Client: The target is TusA, a small sulfurtransferase from Alphaproteobacteria, and the binder is an antibody Fv.

Target sequence: MTQEAETLDALGLLCPLPVLKARKRLKAMPAGSLLRVLADDPAAIVDVPHFCSESGHELIGMEEAADHHVYLIRKNGGT

Starting Fv: VH: QVQLQQSGPELVRPGVSVKISCKGSGYTFADSYIHWVKQSHAESLEWIGVIVPPGGVTNYNQKFKDKATMTVDISSSTAYLELARLTSEDSAIYYCARIEPYEIELEYWGQGTLVTVSS VL: DIVMTQTPKFLLVSAGDKVTITCKASQSVEDALTWYQQKPGQSPKLLIYYSSERYTGVPDRFTGSGYGTDFTFTISTVQAEDLAVYFCQQSFRAPATFGGGTKVEIK

A model of the two together, with the target as the first chain:
Amino acid sequence: MTQEAETLDALGLLCPLPVLKARKRLKAMPAGSLLRVLADDPAAIVDVPHFCSESGHELIGMEEAADHHVYLIRKNGGT
Amino acid sequence: QVQLQQSGPELVRPGVSVKISCKGSGYTFADSYIHWVKQSHAESLEWIGVIVPPGGVTNYNQKFKDKATMTVDISSSTAYLELARLTSEDSAIYYCARIEPYEIELEYWGQGTLVTVSS
Amino acid sequence: DIVMTQTPKFLLVSAGDKVTITCKASQSVEDALTWYQQKPGQSPKLLIYYSSERYTGVPDRFTGSGYGTDFTFTISTVQAEDLAVYFCQQSFRAPATFGGGTKVEIK
């Protein structure tokens, strides 16, 4: 049975809180799992790619919505 | 060494605009974000907003949305704060502050720019 | 906006005294609470982040605690060099907001 991407709602939170919460969530997830992070602090544009690079998780993509971004992260992808 | 060097003090009359600069060195400008803070009195600090150098994306404190404009110039590693239609209430020290990415809450502050609006 | 109510506004103390400053948030900010020190003529300096984590190089006499709405900052044995204004700041939700400051003077 394949799990769909898990969602972390970090809307309204100031950085670095979205990536700190993402780190905690990813720790509990199986390798290869997907996490969607919703964030509207523009600092996340810098924070999320940096977090993925330093942690060894894969940033699959960043999607712009009207008033926020959606970051798709794969646990341990690419390392 | 990370350094934030702000432009010098401004003494201006009411009704004009000023533009404060904040030049960063010792780090990759596009890898951080810049906050601006107003200090009206020794015990009064207010957050103006944050600007992210890639794309120049901003988030303003609504109190300042009609007063302040934040911009960046990545090629010169410089952030700017423009204050419009100055009044005596705008007299303050204005600081820029750089935040490092997520893992360590390292903050570096500029020395402050005094703006004095004389009547 | 989240209102940060900081008390007291002023303390006059002797060297060696314990200083206690409190901040109360109008709604939960979890642990996203920062304490700054500002000495006369200087920029603010980060002392404590995430309620209780000391910034690099900050002496052990500076401590912070709290979660949610009620936060405490303590200088266990105040020194003459600690003459400053101290601020709390929440960075949980925009706009980030500061407490009204506490001026600490040494007799």

Where is the site?

Consultant: It spans a leucine-rich target loop from Leu11 to Pro16, the helix after it carrying Leu17 and Lys21, and a stretch from Asp41 to Glu54 that is mostly helical. Antibody residues are numbered sequentially along each chain. Every structure and outcome here is computed, not measured.

Client: With the starting design as the reference, how does heavy-chain Asp31Gln + Tyr102Leu fare?

Consultant: It scores below the reference. In CDR-H3, Tyr102 lies against the target's Val19, His50 and Phe51, while Asp31 only grazes target Val46. Losing the aromatic ring may be the cost, but this candidate has no reliable pose to confirm that.

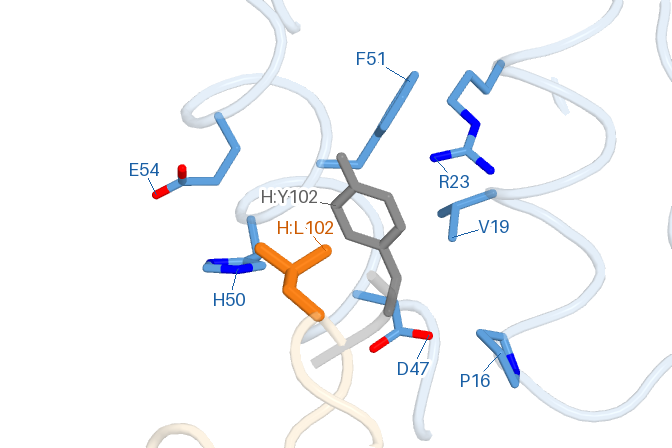
Heavy-chain Tyr102Leu, overlaid on the reference pose near target Val19, His50 and Phe51, with the old side chain gray, the new one orange and target residues blue. Each close-up shows one of several predicted models, with close polar atoms joined by dashes; only those that persist from model to model count as bonds in the text.

Client: What about heavy-chain Pro54Gln + light-chain Glu30Arg?

Consultant: Predicted affinity is far lower. In the reference, Pro54 rests on target Val46 and Glu30 forms a salt bridge with target Lys21. Arginine would face a like charge, a plausible penalty, though the pose is uncertain and either mutation could be responsible.

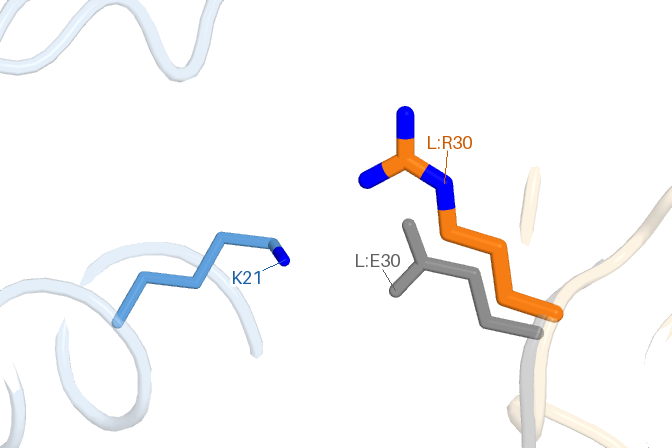
Light-chain Glu30Arg, overlaid on the reference pose beside target Lys21.

Client: And heavy-chain Tyr102Phe + light-chain Ala94Gly?

Consultant: The calculation finds little difference, so the reference stays. Phenylalanine keeps the contacts with target Val19, His50 and Phe51, suggesting that the ring matters more than the hydroxyl here. Gly94 gives up alanine's packing against target Leu14 and only brushes it and Gly12.

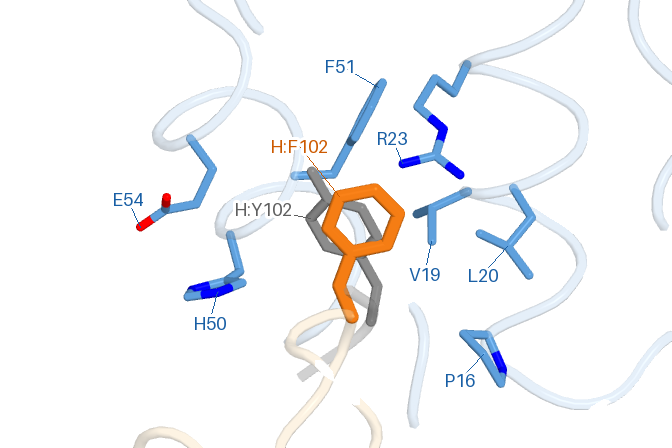
Heavy-chain Tyr102Phe with target Val19, His50 and Phe51.

Client: How about heavy-chain Pro101Arg + light-chain Ala94Gly?

Consultant: This is predicted to improve binding, and both mutations enter the reference. Arg101 in CDR-H3 keeps proline's contact with target His50 and adds a salt bridge to Asp47. Heavy-chain Val52 and Val57 also reach target Val46, and heavy-chain Asn59 hydrogen-bonds to target Asp41. Gly94 again makes only light contact. The charge pair is an attractive explanation, although arginine does not arrive alone.

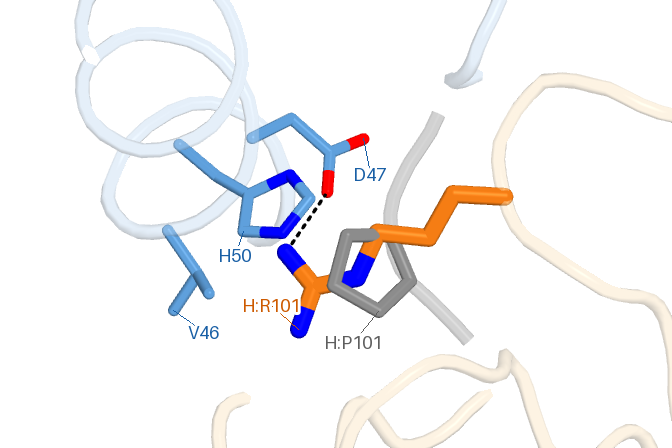
Heavy-chain Pro101Arg with target Val46, Asp47 and His50.

Client: What does light-chain Ala96Trp do?

Consultant: It is strongly disfavored by the calculation. Tryptophan in CDR-L3 presses against target Leu14, which alanine hardly reaches. However, heavy-chain contacts rearrange: Tyr33, Pro54 and Asn59 lose target Cys15, Val46 and Pro42, respectively. The large ring probably crowds the interface.

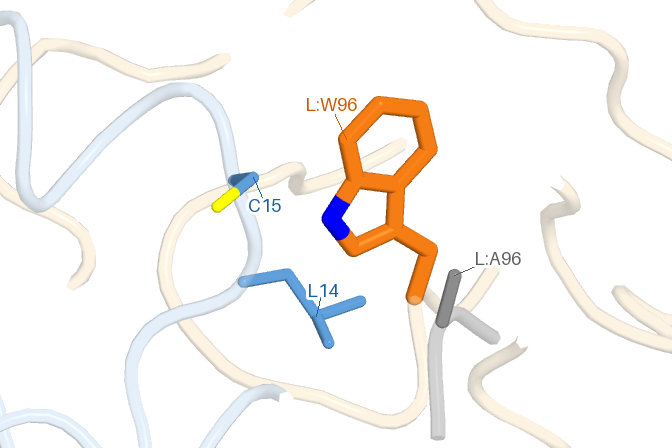
Light-chain Ala96Trp with target Leu14 and Cys15.

Client: And heavy-chain Asp31Tyr + light-chain Tyr50Trp?

Consultant: They score level with the reference and are not kept. Tyr31 meets target His50, where aspartate has no stable contact. Trp50 covers target Leu17 and Leu20, whereas tyrosine only skims Leu20. Why the added contacts bring no gain is unclear.

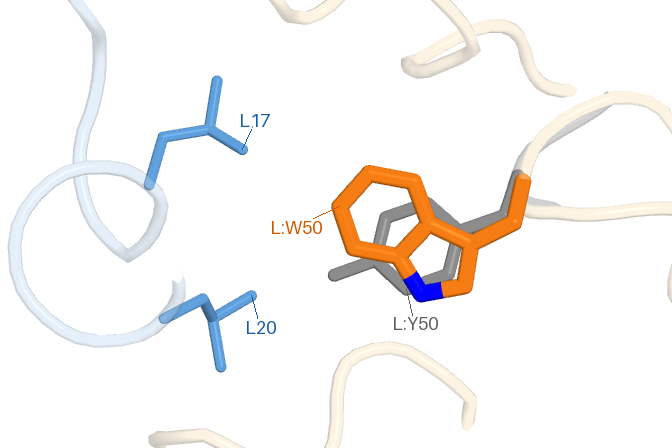
Light-chain Tyr50Trp with target Leu17 and Leu20.

Client: What happens with light-chain Phe92Met + Arg93Asp?

Consultant: That candidate is expected to be a much weaker binder. In the reference, Phe92 sits against target Leu13 and Leu17, with a backbone hydrogen bond to Leu14. Arg93 touches target Leu13 and hydrogen-bonds to the Leu11 backbone. Changing both may loosen CDR-L3's hold on this loop, but no dependable pose emerges.

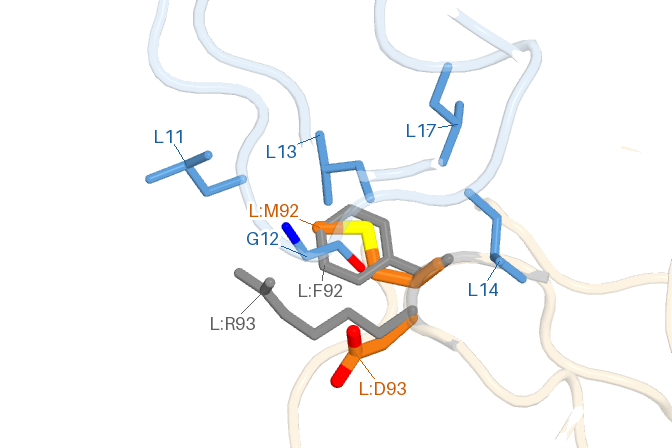
Light-chain Phe92Met + Arg93Asp, overlaid on the reference pose by target Leu11, Leu13, Leu14 and Leu17.

Client: How does light-chain Ala32Val do?

Consultant: It scores far above the reference and replaces it. Alanine in CDR-L1 makes no lasting contact, while valine reaches target Leu17, and light-chain Gly94 gains a backbone hydrogen bond with target Gly12. Heavy-chain Tyr33 loses target Cys15 and Pro16, and heavy-chain Pro54 loses target Val46. Still, a small hydrophobic branch seems to fill a gap beside the leucine well.

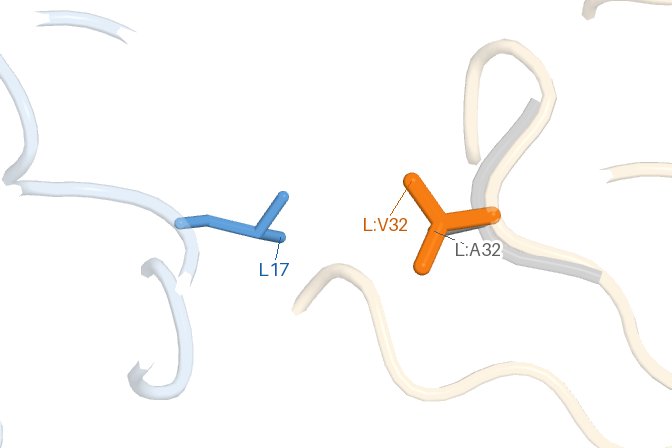
Light-chain Ala32Val with target Leu17.

Client: And light-chain Pro95Met?

Consultant: It is predicted to impair binding. Either residue only grazes target Leu14, and heavy-chain Asn59 loses its packing with target Asp41. The contacts explain little; proline's rigidity may help shape CDR-L3.

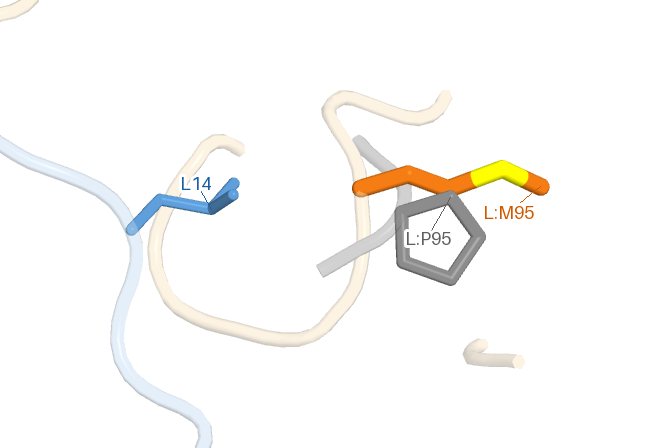
Light-chain Pro95Met with target Leu14.

Client: What about light-chain Phe92Ile + Arg93Lys?

Consultant: Predicted affinity is lower. Ile92 retains target Leu13 and the backbone bond with Leu14 but no longer reaches Leu17. Lys93 still touches target Leu13 but drops the hydrogen bond to Leu11. Keeping hydrophobicity and charge appears insufficient, though the two losses cannot be separated.

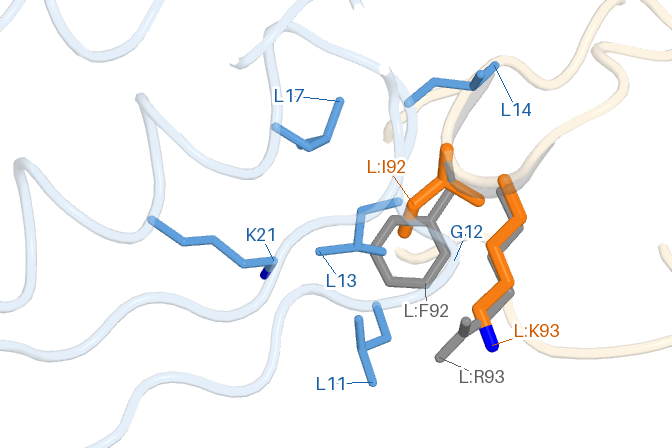
Light-chain Phe92Ile + Arg93Lys with target Leu11, Leu13, Leu14 and Leu17.

Client: How does heavy-chain Arg101Thr + light-chain Val32Trp compare?

Consultant: It scores far below the reference. The pose shifts, and Thr101 exchanges the contacts with target Asp47 and His50 for a backbone hydrogen bond to Arg23. Trp32 leaves target Leu17 for Leu20, Lys21 and Lys24, while heavy-chain Asp31 ends up near the like-charged target Glu54. The lost salt bridge and an oversized ring could both contribute.

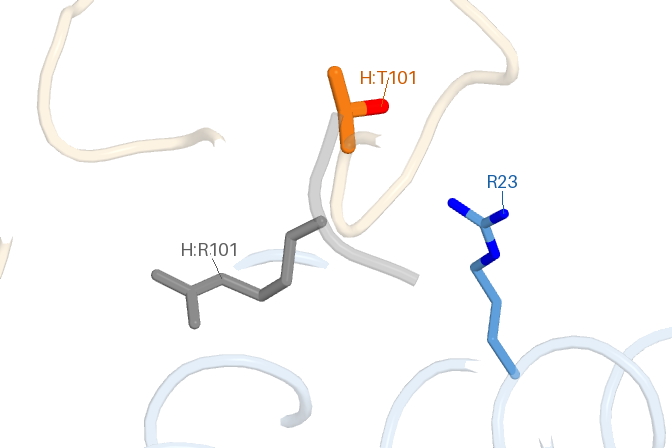
Heavy-chain Arg101Thr near target Arg23, with the old binder overlaid on the new pose.

Client: And heavy-chain Val57Tyr + Ile99Gln?

Consultant: The pair is favored by the calculation and becomes the reference. Tyr57 in CDR-H2 keeps valine's contacts with target Pro42 and Val46 and extends to Ile45. Gln99 hydrogen-bonds to the backbone of target Cys15, where isoleucine has no steady partner. Heavy-chain Tyr102 also gains a hydrogen bond to target Glu54. Broader hydrophobic cover and the new polar bonds may each help.

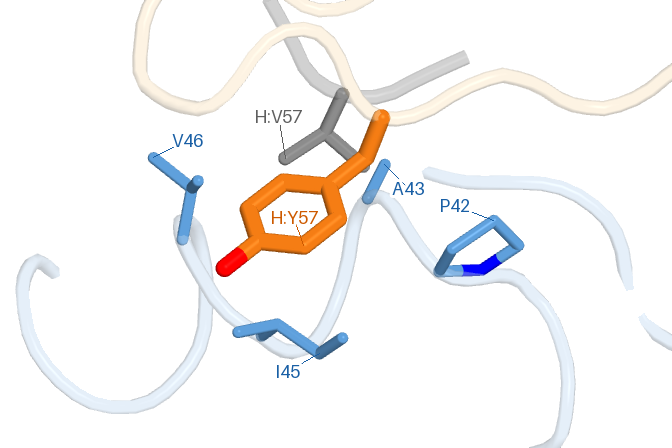
Heavy-chain Val57Tyr with target Pro42, Ile45 and Val46.

Client: What does heavy-chain Glu100Lys + light-chain Ala96Ser do?

Consultant: Predicted affinity is essentially unchanged, and the reference stands. Neither residue at position 100 engages the target, which may be why the charge reversal is tolerated. Ser96, small like alanine, just brushes target Leu14.

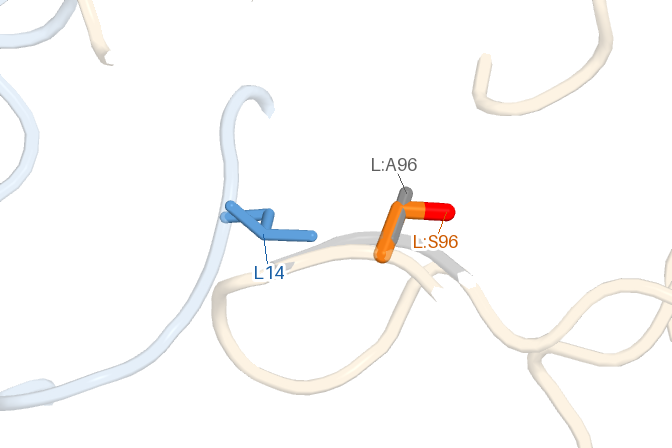
Light-chain Ala96Ser with target Leu14.

Client: How about heavy-chain Arg101Leu?

Consultant: It is expected to be a weaker binder. Leucine still meets target His50, but the salt bridge to Asp47 disappears, as does heavy-chain Tyr102's hydrogen bond to target Glu54. This single mutation isolates arginine's value and suggests that packing alone cannot replace its charge.

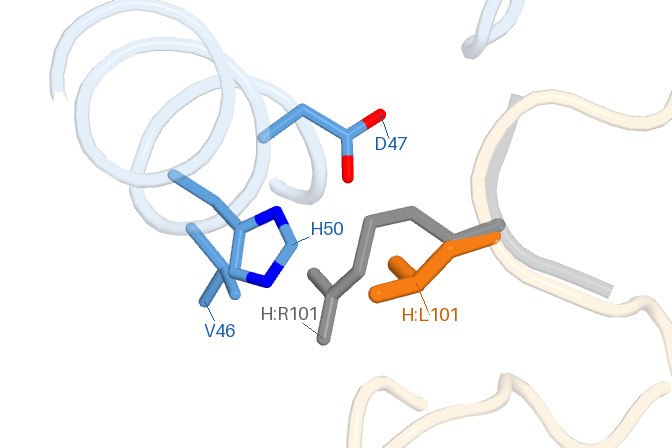
Heavy-chain Arg101Leu with target Val46, Asp47 and His50.

Client: And heavy-chain Tyr33Arg + light-chain Glu53Asp?

Consultant: They score about the same as the reference, so neither is adopted. Arg33 in CDR-H1 trades tyrosine's hydrogen bond and packing with target Asp47 for a salt bridge, while heavy-chain Tyr102 loses its packing with target His50. Position 53 makes no stable contact either way. With heavy-chain Arg101 already pairing with that aspartate, another positive charge may add little.

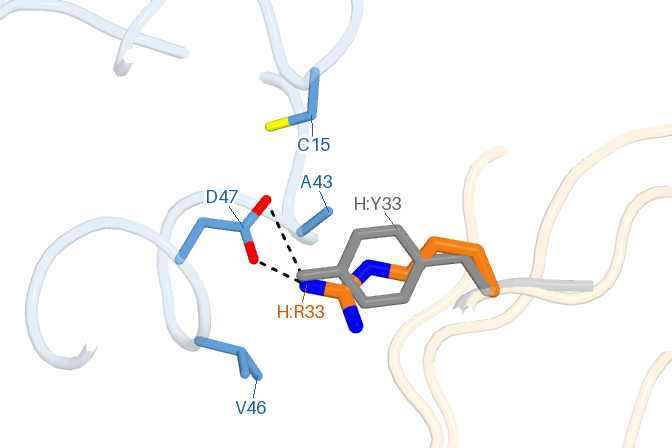
Heavy-chain Tyr33Arg with target Ala43, Val46 and Asp47.

Client: What about heavy-chain Pro54Val + light-chain Arg93Asp?

Consultant: This is predicted to impair binding greatly. Val54 keeps the contact with target Val46, but Asp93 loses the hydrogen bond to target Leu11 and only skims Leu13 and Leu17. The pose moves, taking heavy-chain Val52 off target Ala43 and Val46, and heavy-chain Tyr57 off target Ile45. A short acidic side chain probably suits this leucine-rich loop poorly, though Asp93 never appears alone.

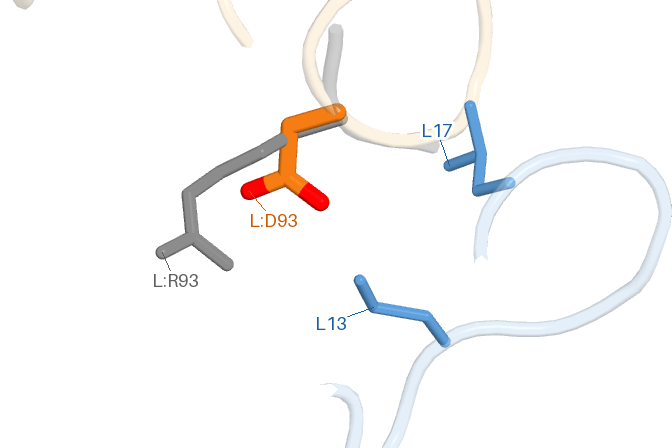
Light-chain Arg93Asp by target Leu13 and Leu17, with the old binder overlaid on the new pose.

Client: And light-chain Ser51Ala?

Consultant: The calculation shows no clear preference, and the reference stays. Neither side chain at this CDR-L2 position makes steady contact with the target.

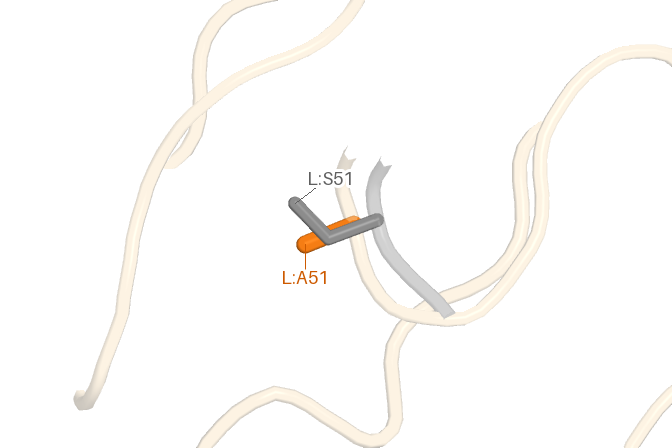
Light-chain Ser51Ala, with no target residue close enough to be drawn.

Client: Which design is best overall?

Consultant: The one carrying heavy-chain Val57Tyr + Ile99Gln + Pro101Arg and light-chain Ala32Val + Ala94Gly. It scores far above the start, and its interface is predicted with confidence.

Final Fv: VH: QVQLQQSGPELVRPGVSVKISCKGSGYTFADSYIHWVKQSHAESLEWIGVIVPPGGYTNYNQKFKDKATMTVDISSSTAYLELARLTSEDSAIYYCARQERYEIELEYWGQGTLVTVSS VL: DIVMTQTPKFLLVSAGDKVTITCKASQSVEDVLTWYQQKPGQSPKLLIYYSSERYTGVPDRFTGSGYGTDFTFTISTVQAEDLAVYFCQQSFRGPATFGGGTKVEIK

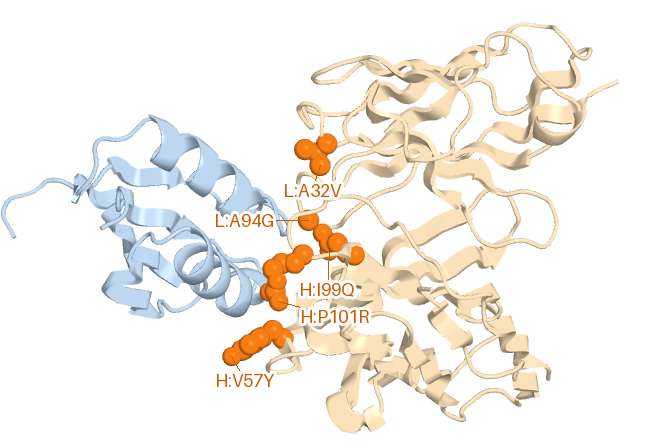
The whole final complex, with the target pale blue, the binder pale orange and side chains that differ from the start as orange spheres.

Client: So what does this target want from a binder?

Consultant: Around the target's leucine-rich loop, the predictions favor a close fit from the light chain. That means a modest hydrophobic residue, Val32, against target Leu17, an aromatic Phe92 over target Leu13 and Leu17, and Arg93 bonding to the target Leu11 backbone. The backbones of light-chain Phe92 and Gly94 add hydrogen bonds, and light-chain Glu30 supplies a negative charge for target Lys21.

From the heavy chain, they favor a positive Arg101 opposite target Asp47, supported by Tyr33, and an aromatic ring at 102 against target Val19, His50 and Phe51. Heavy-chain Val52, Pro54 and Tyr57 cover the hydrophobic patch from target Pro42 to Val46. Heavy-chain Gln99, which arrives only together with Tyr57, offers a polar partner for the target Cys15 backbone.

The predictions argue against tryptophan at light-chain 96 and against replacing light-chain Pro95 or heavy-chain Arg101. On the weaker evidence of paired mutations, they also disfavor tryptophan at light-chain 32, arginine at light-chain 30, aspartate at light-chain 93, and changes to light-chain Phe92 or heavy-chain Pro54. Added contact is not enough in itself, especially when it displaces existing contacts.